The starting design is a nanobody that rests mainly on its CDR3 loop against an antibiotic biosynthesis monooxygenase family protein from Pseudomonadota.

Target: MDETSPVERQLAAEAAPAVLINLLTLDGADKARFPEAWTGDARFMRRQPGIIPTQLHRAIGESPTCLNHALWESTGTFRAAFTHPEFTARLSAYPSTAVASLHLFQQVAANGICAG

Starting nanobody: QVQLQESGGGLVQAGGSLRLSCAASGGISSLKYMAWFRQAPGKAREFAAGIRIANDRTDYEDSVKGRFTISRDNAKNTMYLQMNSLKPEDTAVYYCAAAHMAYSRGYISALLFAYWGKGTQVTVSS

Co-folded model of the target and the binder:
């Protein structure tokens, strides 16, 4: 049975463009501190080759969930930025209860519905 | 700055047990997740077990669940892997790893870990 995680295989794959979805859950006590940590992270990422826009979303209501959405020119540009030592050091600023579930996607076109 | 040192590997017969330790030192207050990865000869390094520092919630790869137990001693900054009912396919170099972010089990990659030990060999003979 293949025990390699989907993210591991996605990070090795070639695809362009790539959509990052990163769903983060937190304990409620930590949710107020999340935007500050993310902002520092996002500033670093905006300087990296291959990023297009990034957007942080907050769950509606009391759910302690945030969503980061970003476009990258390719899986390769995302991988280079995501494994950069400065990025990995910045992860320490996130609240201790934050748990990330990140995944890479490709946009698909559906005629008359979305351009892809 | 963070340093991880594994110990406890060795040779054991199938059905036996070993306990691995990973001592963490340096700037460890920012660590959020610690894990054991293993690498069998000719294979990729694969997640085996992990533990969230904030609440000690654990994650296990399916092939080790029920046989391996990860735990921590907060006072000693040490993570443990108790390995019971060992099989020849558990033969691998076992690496301690640590990250500044916790990840849900389906979203773990070795590339997400900032710090690594040098590894300790576990050999299970039939």
């Amino acid at each position: 049975m293949d025990e390699t995680s989907p993210v591991e295989r996605q990070l090795a794959a070639e695809a362009a463009p790539a959509v990052l979805i990163n769903l983060l859950t937190l304990d409620g006590a930590d949710k107020a501190r999340f935007p500050e940590a993310w902002t520092g992270d996002a500033r670093f990422m905006r300087r990296q080759p291959g990023i297009i826009p990034t957007q942080l979303h907050r769950a509606i209501g009391e759910s302690p969930t945030c969503l980061n959405h970003a476009l990258w020119e390719s899986t390769g540009t995302f991988r280079a930025a995501f494994t950069h030592p400065e990025f990995t050091a910045r992860l320490s600023a996130y609240p201790s209860t934050a748990v990330a579930s990140l995944h890479l996607f490709q946009q698909v076109a559906a005629n008359g519905i979305c351009a892809g | 700055q963070v340093q991880l040192q594994e110990s406890g590997g060795g040779l054991v017969q199938a059905g036996g047990s070993l306990r691995l330790s990973c001592a963490a030192s340096g700037g460890i207050s920012s660590l959020k997740y610690m894990a054991w990865f293993r690498q069998a000869p000719g294979k990729a390094r694969e997640f085996a077990a992990g533990i969230r520092i904030a609440n000690d919630r654990t994650d296990y790869e399916d092939s080790v669940k029920g046989r391996f137990t990860i735990s921590r001693d907060n006072a000693k900054n040490t993570m443990y892997l108790q390995m019971n009912s060992l099989k020849p396919e558990d033969t691998a170099v076992y690496y301690c790893a640590a990250a500044h972010m916790a990840y849900s089990r389906g979203y773990i990659s070795a590339l997400l870990f900032a710090y690594w030990g040098k590894g300790t060999q576990v050999t299970v003979s039939s």

Numbering runs sequentially along each chain, without an antibody scheme. Binder residues A102 and S104 form backbone hydrogen bonds with A100, in a target strand. Binder residues 108 to 110 hydrogen bond near the target's N-terminus, while K32 in CDR1 and R52 and A54 in CDR2 meet the target between S92 and V99. All structures and binding effects here come from computation, with nothing measured at the bench.

## Step 1

What happens with M101W and S109N? Binder M101 lies against target L91, Y94, A98 and A100, and binder S109 hydrogen bonds to target E8.

The pair is computed to be strongly unfavorable and is dropped. No reliable pose emerges, but a rigid tryptophan may not fit where flexible methionine does.

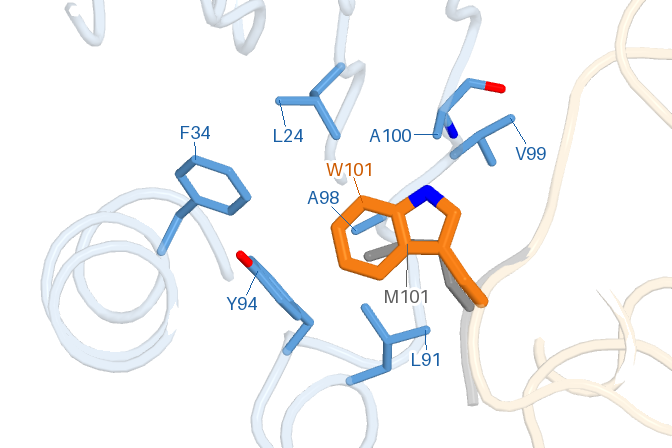
M101W near target L91, Y94 and A100, with the old side chain gray, the new one orange and target residues blue. Throughout, dashed lines are the polar contacts of just the one model drawn; the text goes by what most predictions agree on, which may be fewer bonds.

## Step 2

How do K32W and A54S fare? Both original residues touch target S96, and the lysine also hydrogen bonds to the target backbone at S92 and Y94.

The computed effect is neutral, so the parent sequence stays. W32 keeps only the S96 contact, S54 adds target T97, and binder M101 leaves target L91. The lysine's hydrogen bonds seem dispensable, unless the serine compensates.

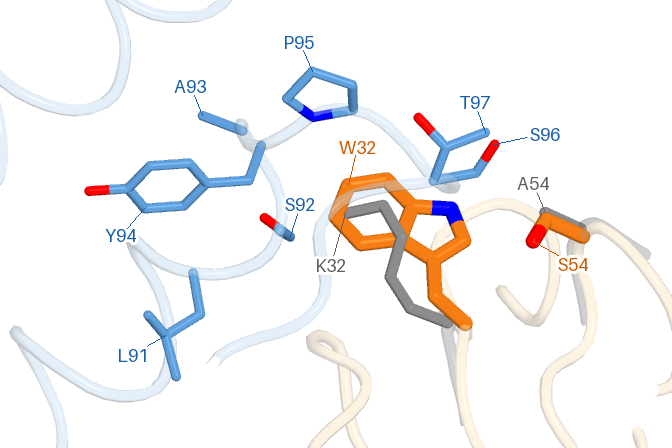
K32W and A54S near target S92, Y94, S96 and T97.

## Step 3

What follows from Y103D and Y107G? Binder Y103 rests on target A100, and Y107 covers target V7, S101, L102 and H103.

These replacements are computed to be very unfavorable and are discarded. The placement becomes uncertain, plausibly because two large rings give way to a charge and a gap on a partly nonpolar surface.

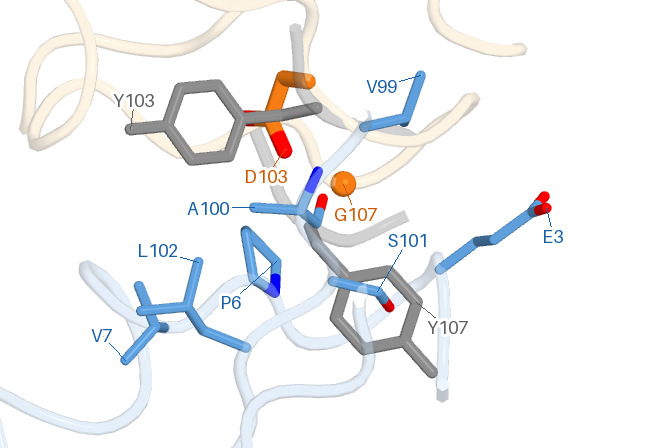
Y103D and Y107G near target V7, A100, S101 and L102.

## Step 4

What do R52E and S109R do? Binder R52 leans on target V99, and S109 bonds to target E8.

The combination is computed to be highly unfavorable, yields no dependable pose and is set aside. Arginine might seem a natural partner for target E8, but any such benefit is apparently outweighed by its bulk or by the charge reversal at binder position 52.

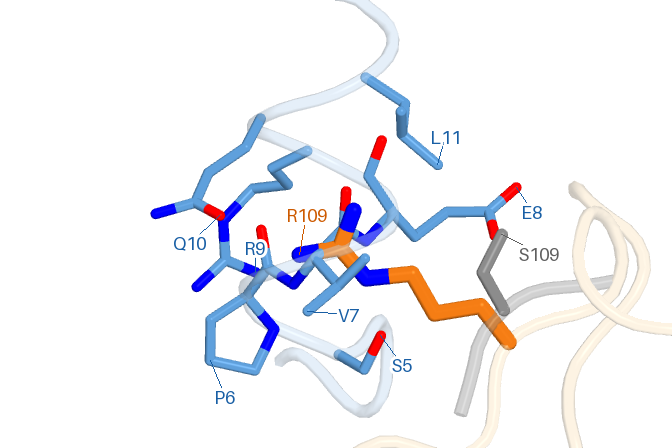
S109R near target V7, E8 and R9, with the variant laid onto the earlier design's pose.

## Step 5

What about S109G with A114Y? Binder S109 again starts bonded to target E8, while A114 only grazes target T88.

Predicted binding is essentially unchanged, and neither replacement is kept. G109 nearly lets go of target E8, while Y114 settles on target P85 and T88. Binder R105 gains a salt bridge to target E3, but binder K32 and I108 each lose a hydrogen bond. Gains and losses appear to cancel.

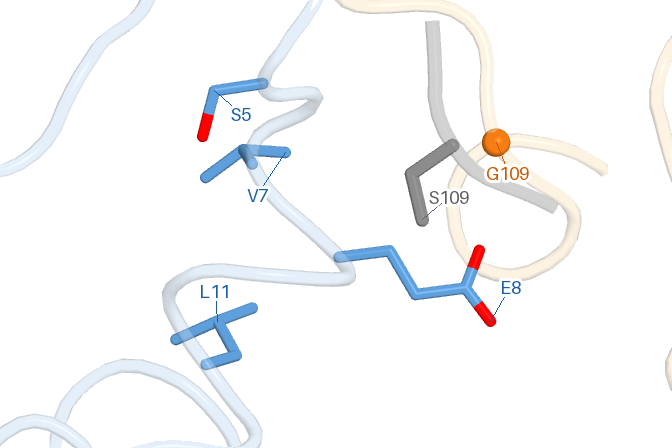
S109G near target S5, V7, E8 and L11.

## Step 6

Where do S30G and Y107V lead? Binder S30 brushes target S92, and Y107 spans target V7, S101, L102 and H103.

This step is computed to be favorable, and both replacements enter the parent sequence. G30 still just brushes S92, and V107 keeps all the tyrosine's partners except H103. Binder K32 gains a hydrogen bond to the backbone of target L91, and binder Y103 reaches target L102, though binder I108 and A110 lose backbone hydrogen bonds. The smaller residues may let the loops settle differently, but their contributions cannot be separated.

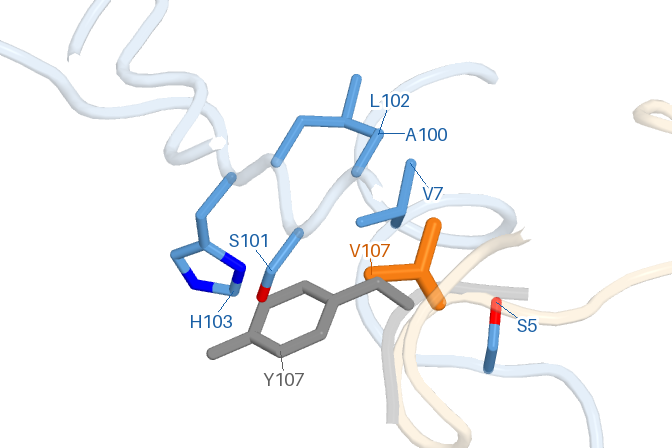
Y107V near target V7, S101, L102 and H103.

## Step 7

What comes of S104T and G106V? Binder S104 hydrogen bonds to target A100 and S101, and G106 has only glancing contact with target S5 and P6.

The computed result is a tie, leaving the parent sequence in place. T104 preserves both bonds and presses against S101, and V106 meets P6. Binder I108 regains its bond to target S5, while binder Y103 loses target L102. Both sites seem to have room for a small branched side chain.

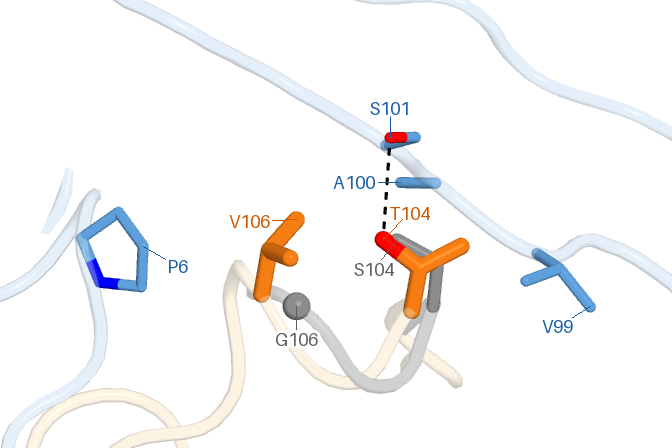
S104T and G106V near target P6, A100 and S101.

## Step 8

How does the design respond to Y103R and L111F? Binder Y103 touches target A100 and L102, and L111 sits against target L11 and T83.

The outcome is computed to be sharply unfavorable, so the pair is left behind. With no trustworthy pose, the cause is open: arginine may suit its nonpolar neighbors poorly, or phenylalanine may crowd the target's helices.

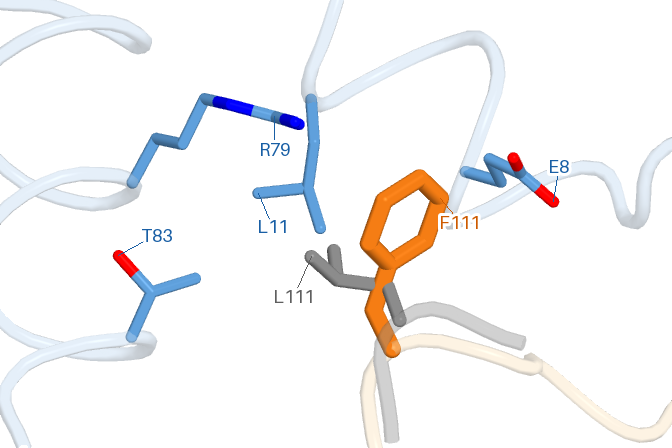
L111F near target L11, R79 and T83, with the variant laid onto the earlier design's pose.

## Step 9

What is the effect of V107F and L111E? Binder V107 contacts target V7, S101 and L102, and L111 contacts target L11 and T83.

Together they are computed to be unfavorable and are not retained. F107 loses S101, and E111 merely skims target L11, R79 and T83. Trading leucine's nonpolar packing for a charge is a likely cost, and no salt bridge to R79 repays it.

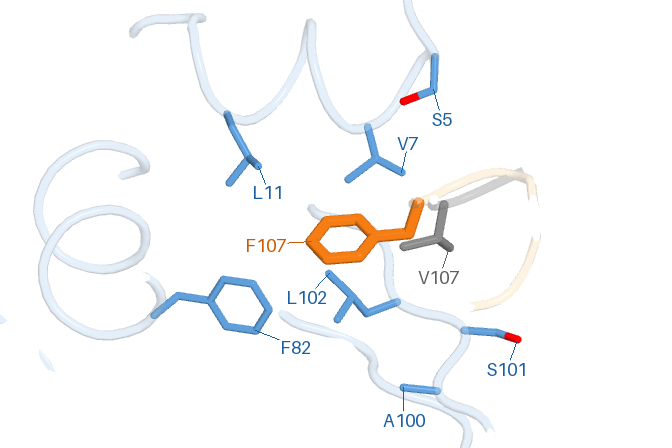
V107F near target V7, S101 and L102.

## Step 10

How do S104P and L112F play out? Binder S104 holds target A100 and S101 through hydrogen bonds, and L112 lies on target F82.

The two are computed to be favorable and join the parent sequence. P104 gives up those bonds and nestles against target V99 and S101. F112 shifts to target V7, L11 and L102, and binder G106 gains a backbone hydrogen bond with target V7. Proline may stiffen the loop, while phenylalanine may cover a nonpolar patch more fully.

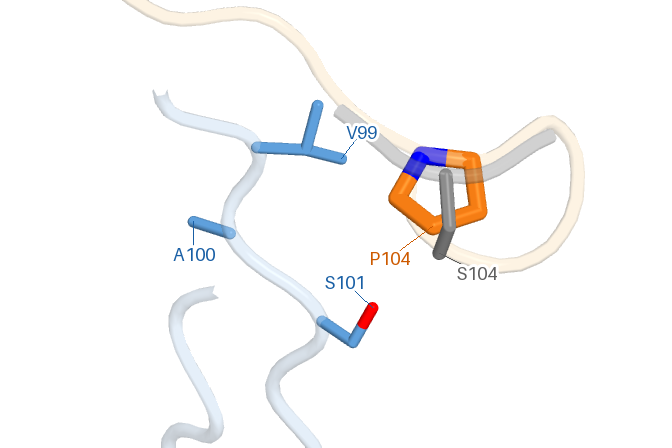
S104P near target V99, A100 and S101.

## Step 11

What results from G30Q and A102W? Binder G30 is at the fringe of target S92, while A102 touches target V99 and pairs backbones with target A100.

This variant is computed to be markedly unfavorable and goes no further. Its pose is unresolved, but tryptophan could obstruct the close approach that backbone pairing needs.

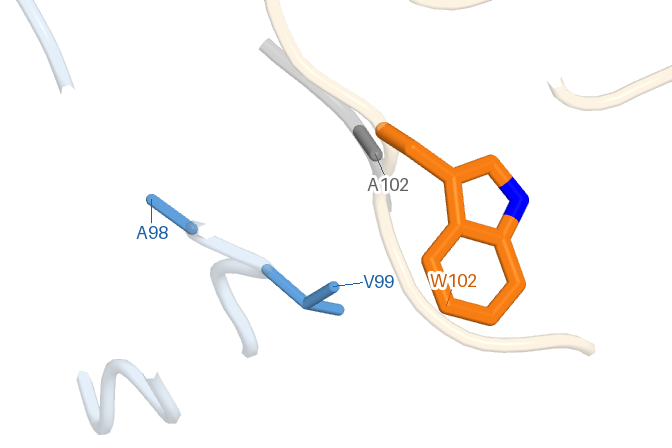
A102W near target A98 and V99.

## Step 12

What changes with G106D and V107Y? Binder G106 shares a backbone hydrogen bond with target V7, and V107 touches target V7, S101 and L102.

The computed difference is negligible, and the parent sequence stands. D106 loses the bond, Y107 keeps the valine's partners, and binder S109 and A110 gain hydrogen bonds to target E8. The restored tyrosine suggests that position 107 can accept more than one size of side chain.

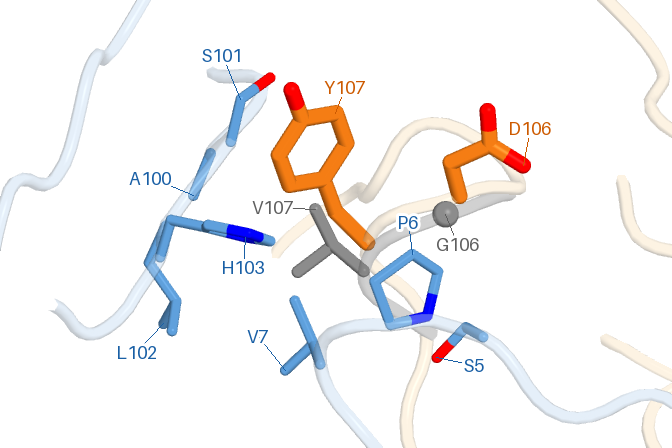
G106D and V107Y near target P6, V7, S101 and L102.

## Step 13

How does G30S work alongside R52N? Binder G30 hardly reaches target S92, and R52 rests on target V99.

The step is computed to be unfavorable and is not adopted. S30 now contacts S92 and binder F112 picks up target F82, but N52 falls almost clear of V99. Arginine's long reach may matter, although restoring serine could also carry a cost.

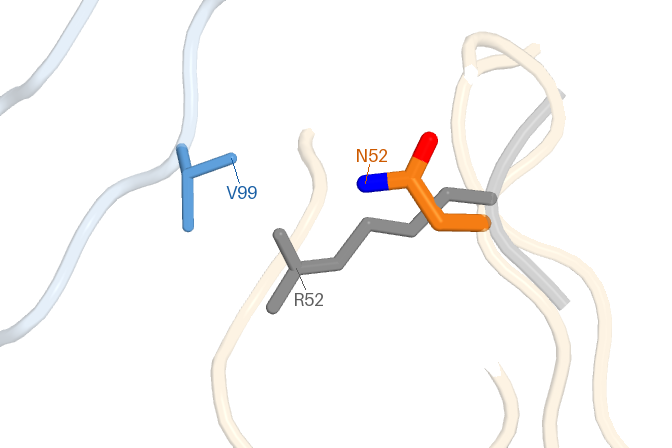
R52N near target V99.

## Step 14

What do Y103L and R105L bring? Binder Y103 lies on target A100, and R105 only skirts target E3 and S5.

The double replacement is computed to be heavily unfavorable and is abandoned without a credible pose. Leucine may be a poor substitute for the flat ring, or the positive charge may have helped near the target's acidic N-terminus.

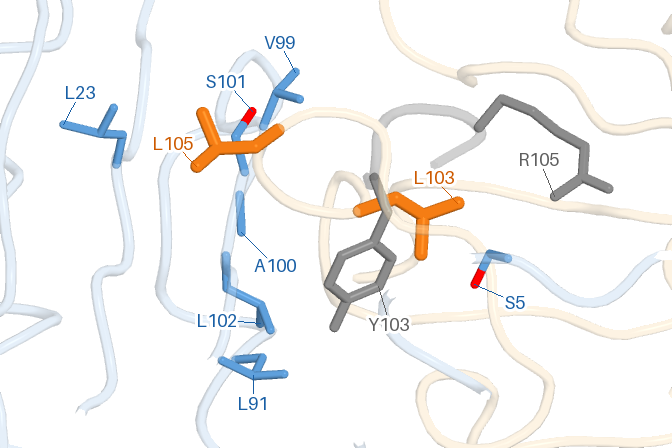
Y103L and R105L near target S5, A100 and L102, with the variant laid onto the earlier design's pose.

## Step 15

What happens under M101F and A102L? Binder M101 is now surrounded by target L24, L91, Y94, A98, V99 and A100, while A102 touches target V99 and bonds to the A100 backbone.

Both are dropped, as the pair is computed to be strongly unfavorable. The complex cannot be placed with confidence, perhaps because added bulk pushes the loop off the target strand.

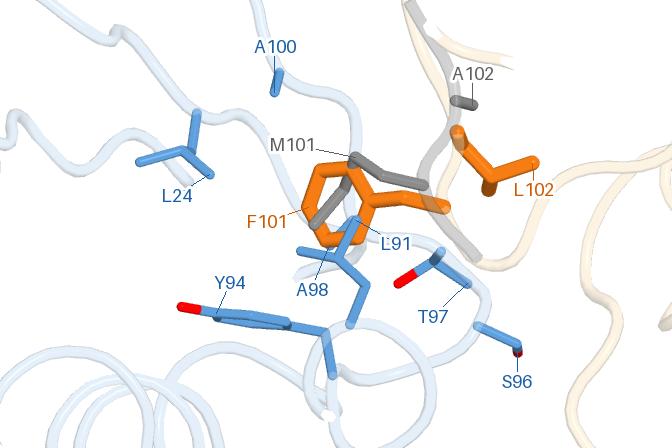
M101F and A102L near target L24, L91, Y94 and A100.

## Step 16

How do M101I and R105Y compare with the parent sequence? Binder M101 fills the same pocket around target L91 and Y94, and R105 lightly contacts target E3 and S5.

They are computed to be very unfavorable, give no reliable pose and are not kept. Isoleucine is close to methionine in size, so its branching may be the obstacle, though losing the arginine could equally explain the result.

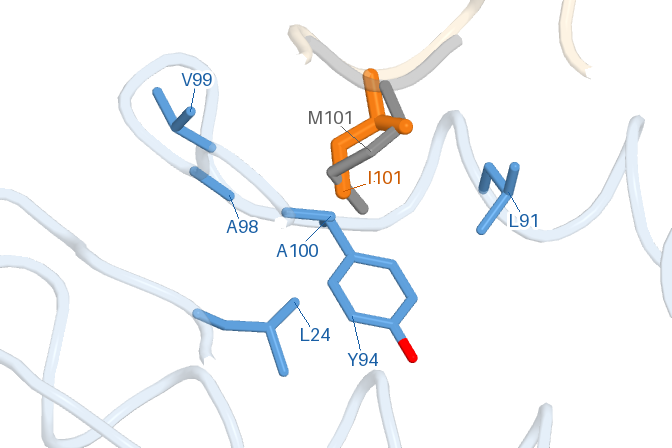
M101I near target L24, L91, Y94 and A100.

## Step 17

What follows from G106Y and S109T? Binder G106 bonds to the backbone of target V7, and S109 rests on target E8.

This pairing is computed to be favorable and is carried forward. Y106 keeps the V7 bond, adds hydrogen bonds to target S5 and the L102 backbone, and lies across target P6, V7, S101, L102 and H103. T109 stays on E8, while binder P104 and F112 lose target V99 and L102, respectively. The tyrosine's bridge between the target's N-terminal segment and strand is the likelier source of the gain, though it is not tested alone.

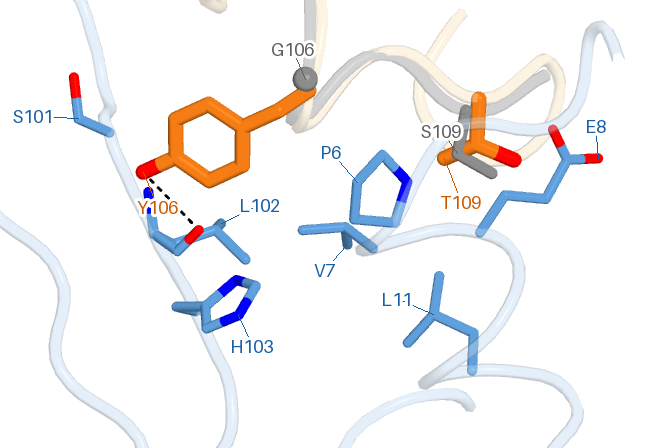
G106Y and S109T near target P6, V7, E8, L102 and H103.

## What the predictions favor

The best design carries S30G, S104P, G106Y, Y107V, S109T and L112F. It is computed to be far more favorable than the start, with a confidently predicted interface.

Final nanobody: QVQLQESGGGLVQAGGSLRLSCAASGGISGLKYMAWFRQAPGKAREFAAGIRIANDRTDYEDSVKGRFTISRDNAKNTMYLQMNSLKPEDTAVYYCAAAHMAYPRYVITALFFAYWGKGTQVTVSS

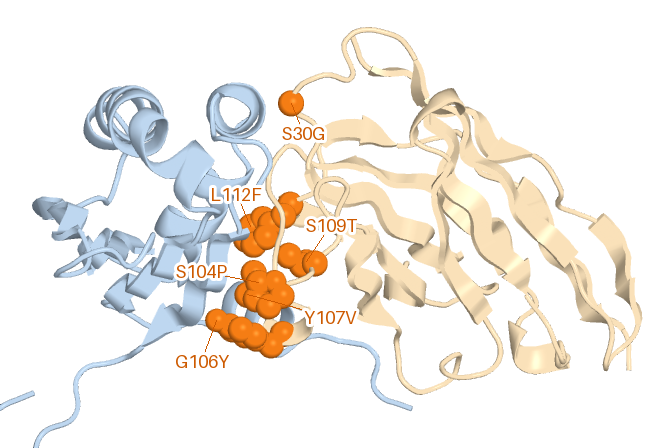
The final complex, with the target pale blue, the binder pale orange and side chains that differ from the start as orange spheres.

The predictions favor a CDR3 fitted closely to the target strand from V99 to H103. Its core is a flexible methionine at 101 beside target L91 and Y94, a small alanine at 102 pairing with the target backbone, and a tyrosine at 103 over target A100. Proline at 104, tyrosine at 106, valine at 107 and phenylalanine at 112 extend the packing toward target S101, V7 and L11, with a small residue at 109 beside target E8. Outside CDR3, the favored design has glycine at 30 and keeps the long R52 against target V99.

Because replacements come in pairs, individual blame is uncertain. Still, the predictions argue against rings or branching at binder position 101, bulk at 102, and replacing Y103 or R52. More tentatively, they discourage removing R105, putting asparagine or arginine at 109, or swapping L111 for an aromatic or acidic residue.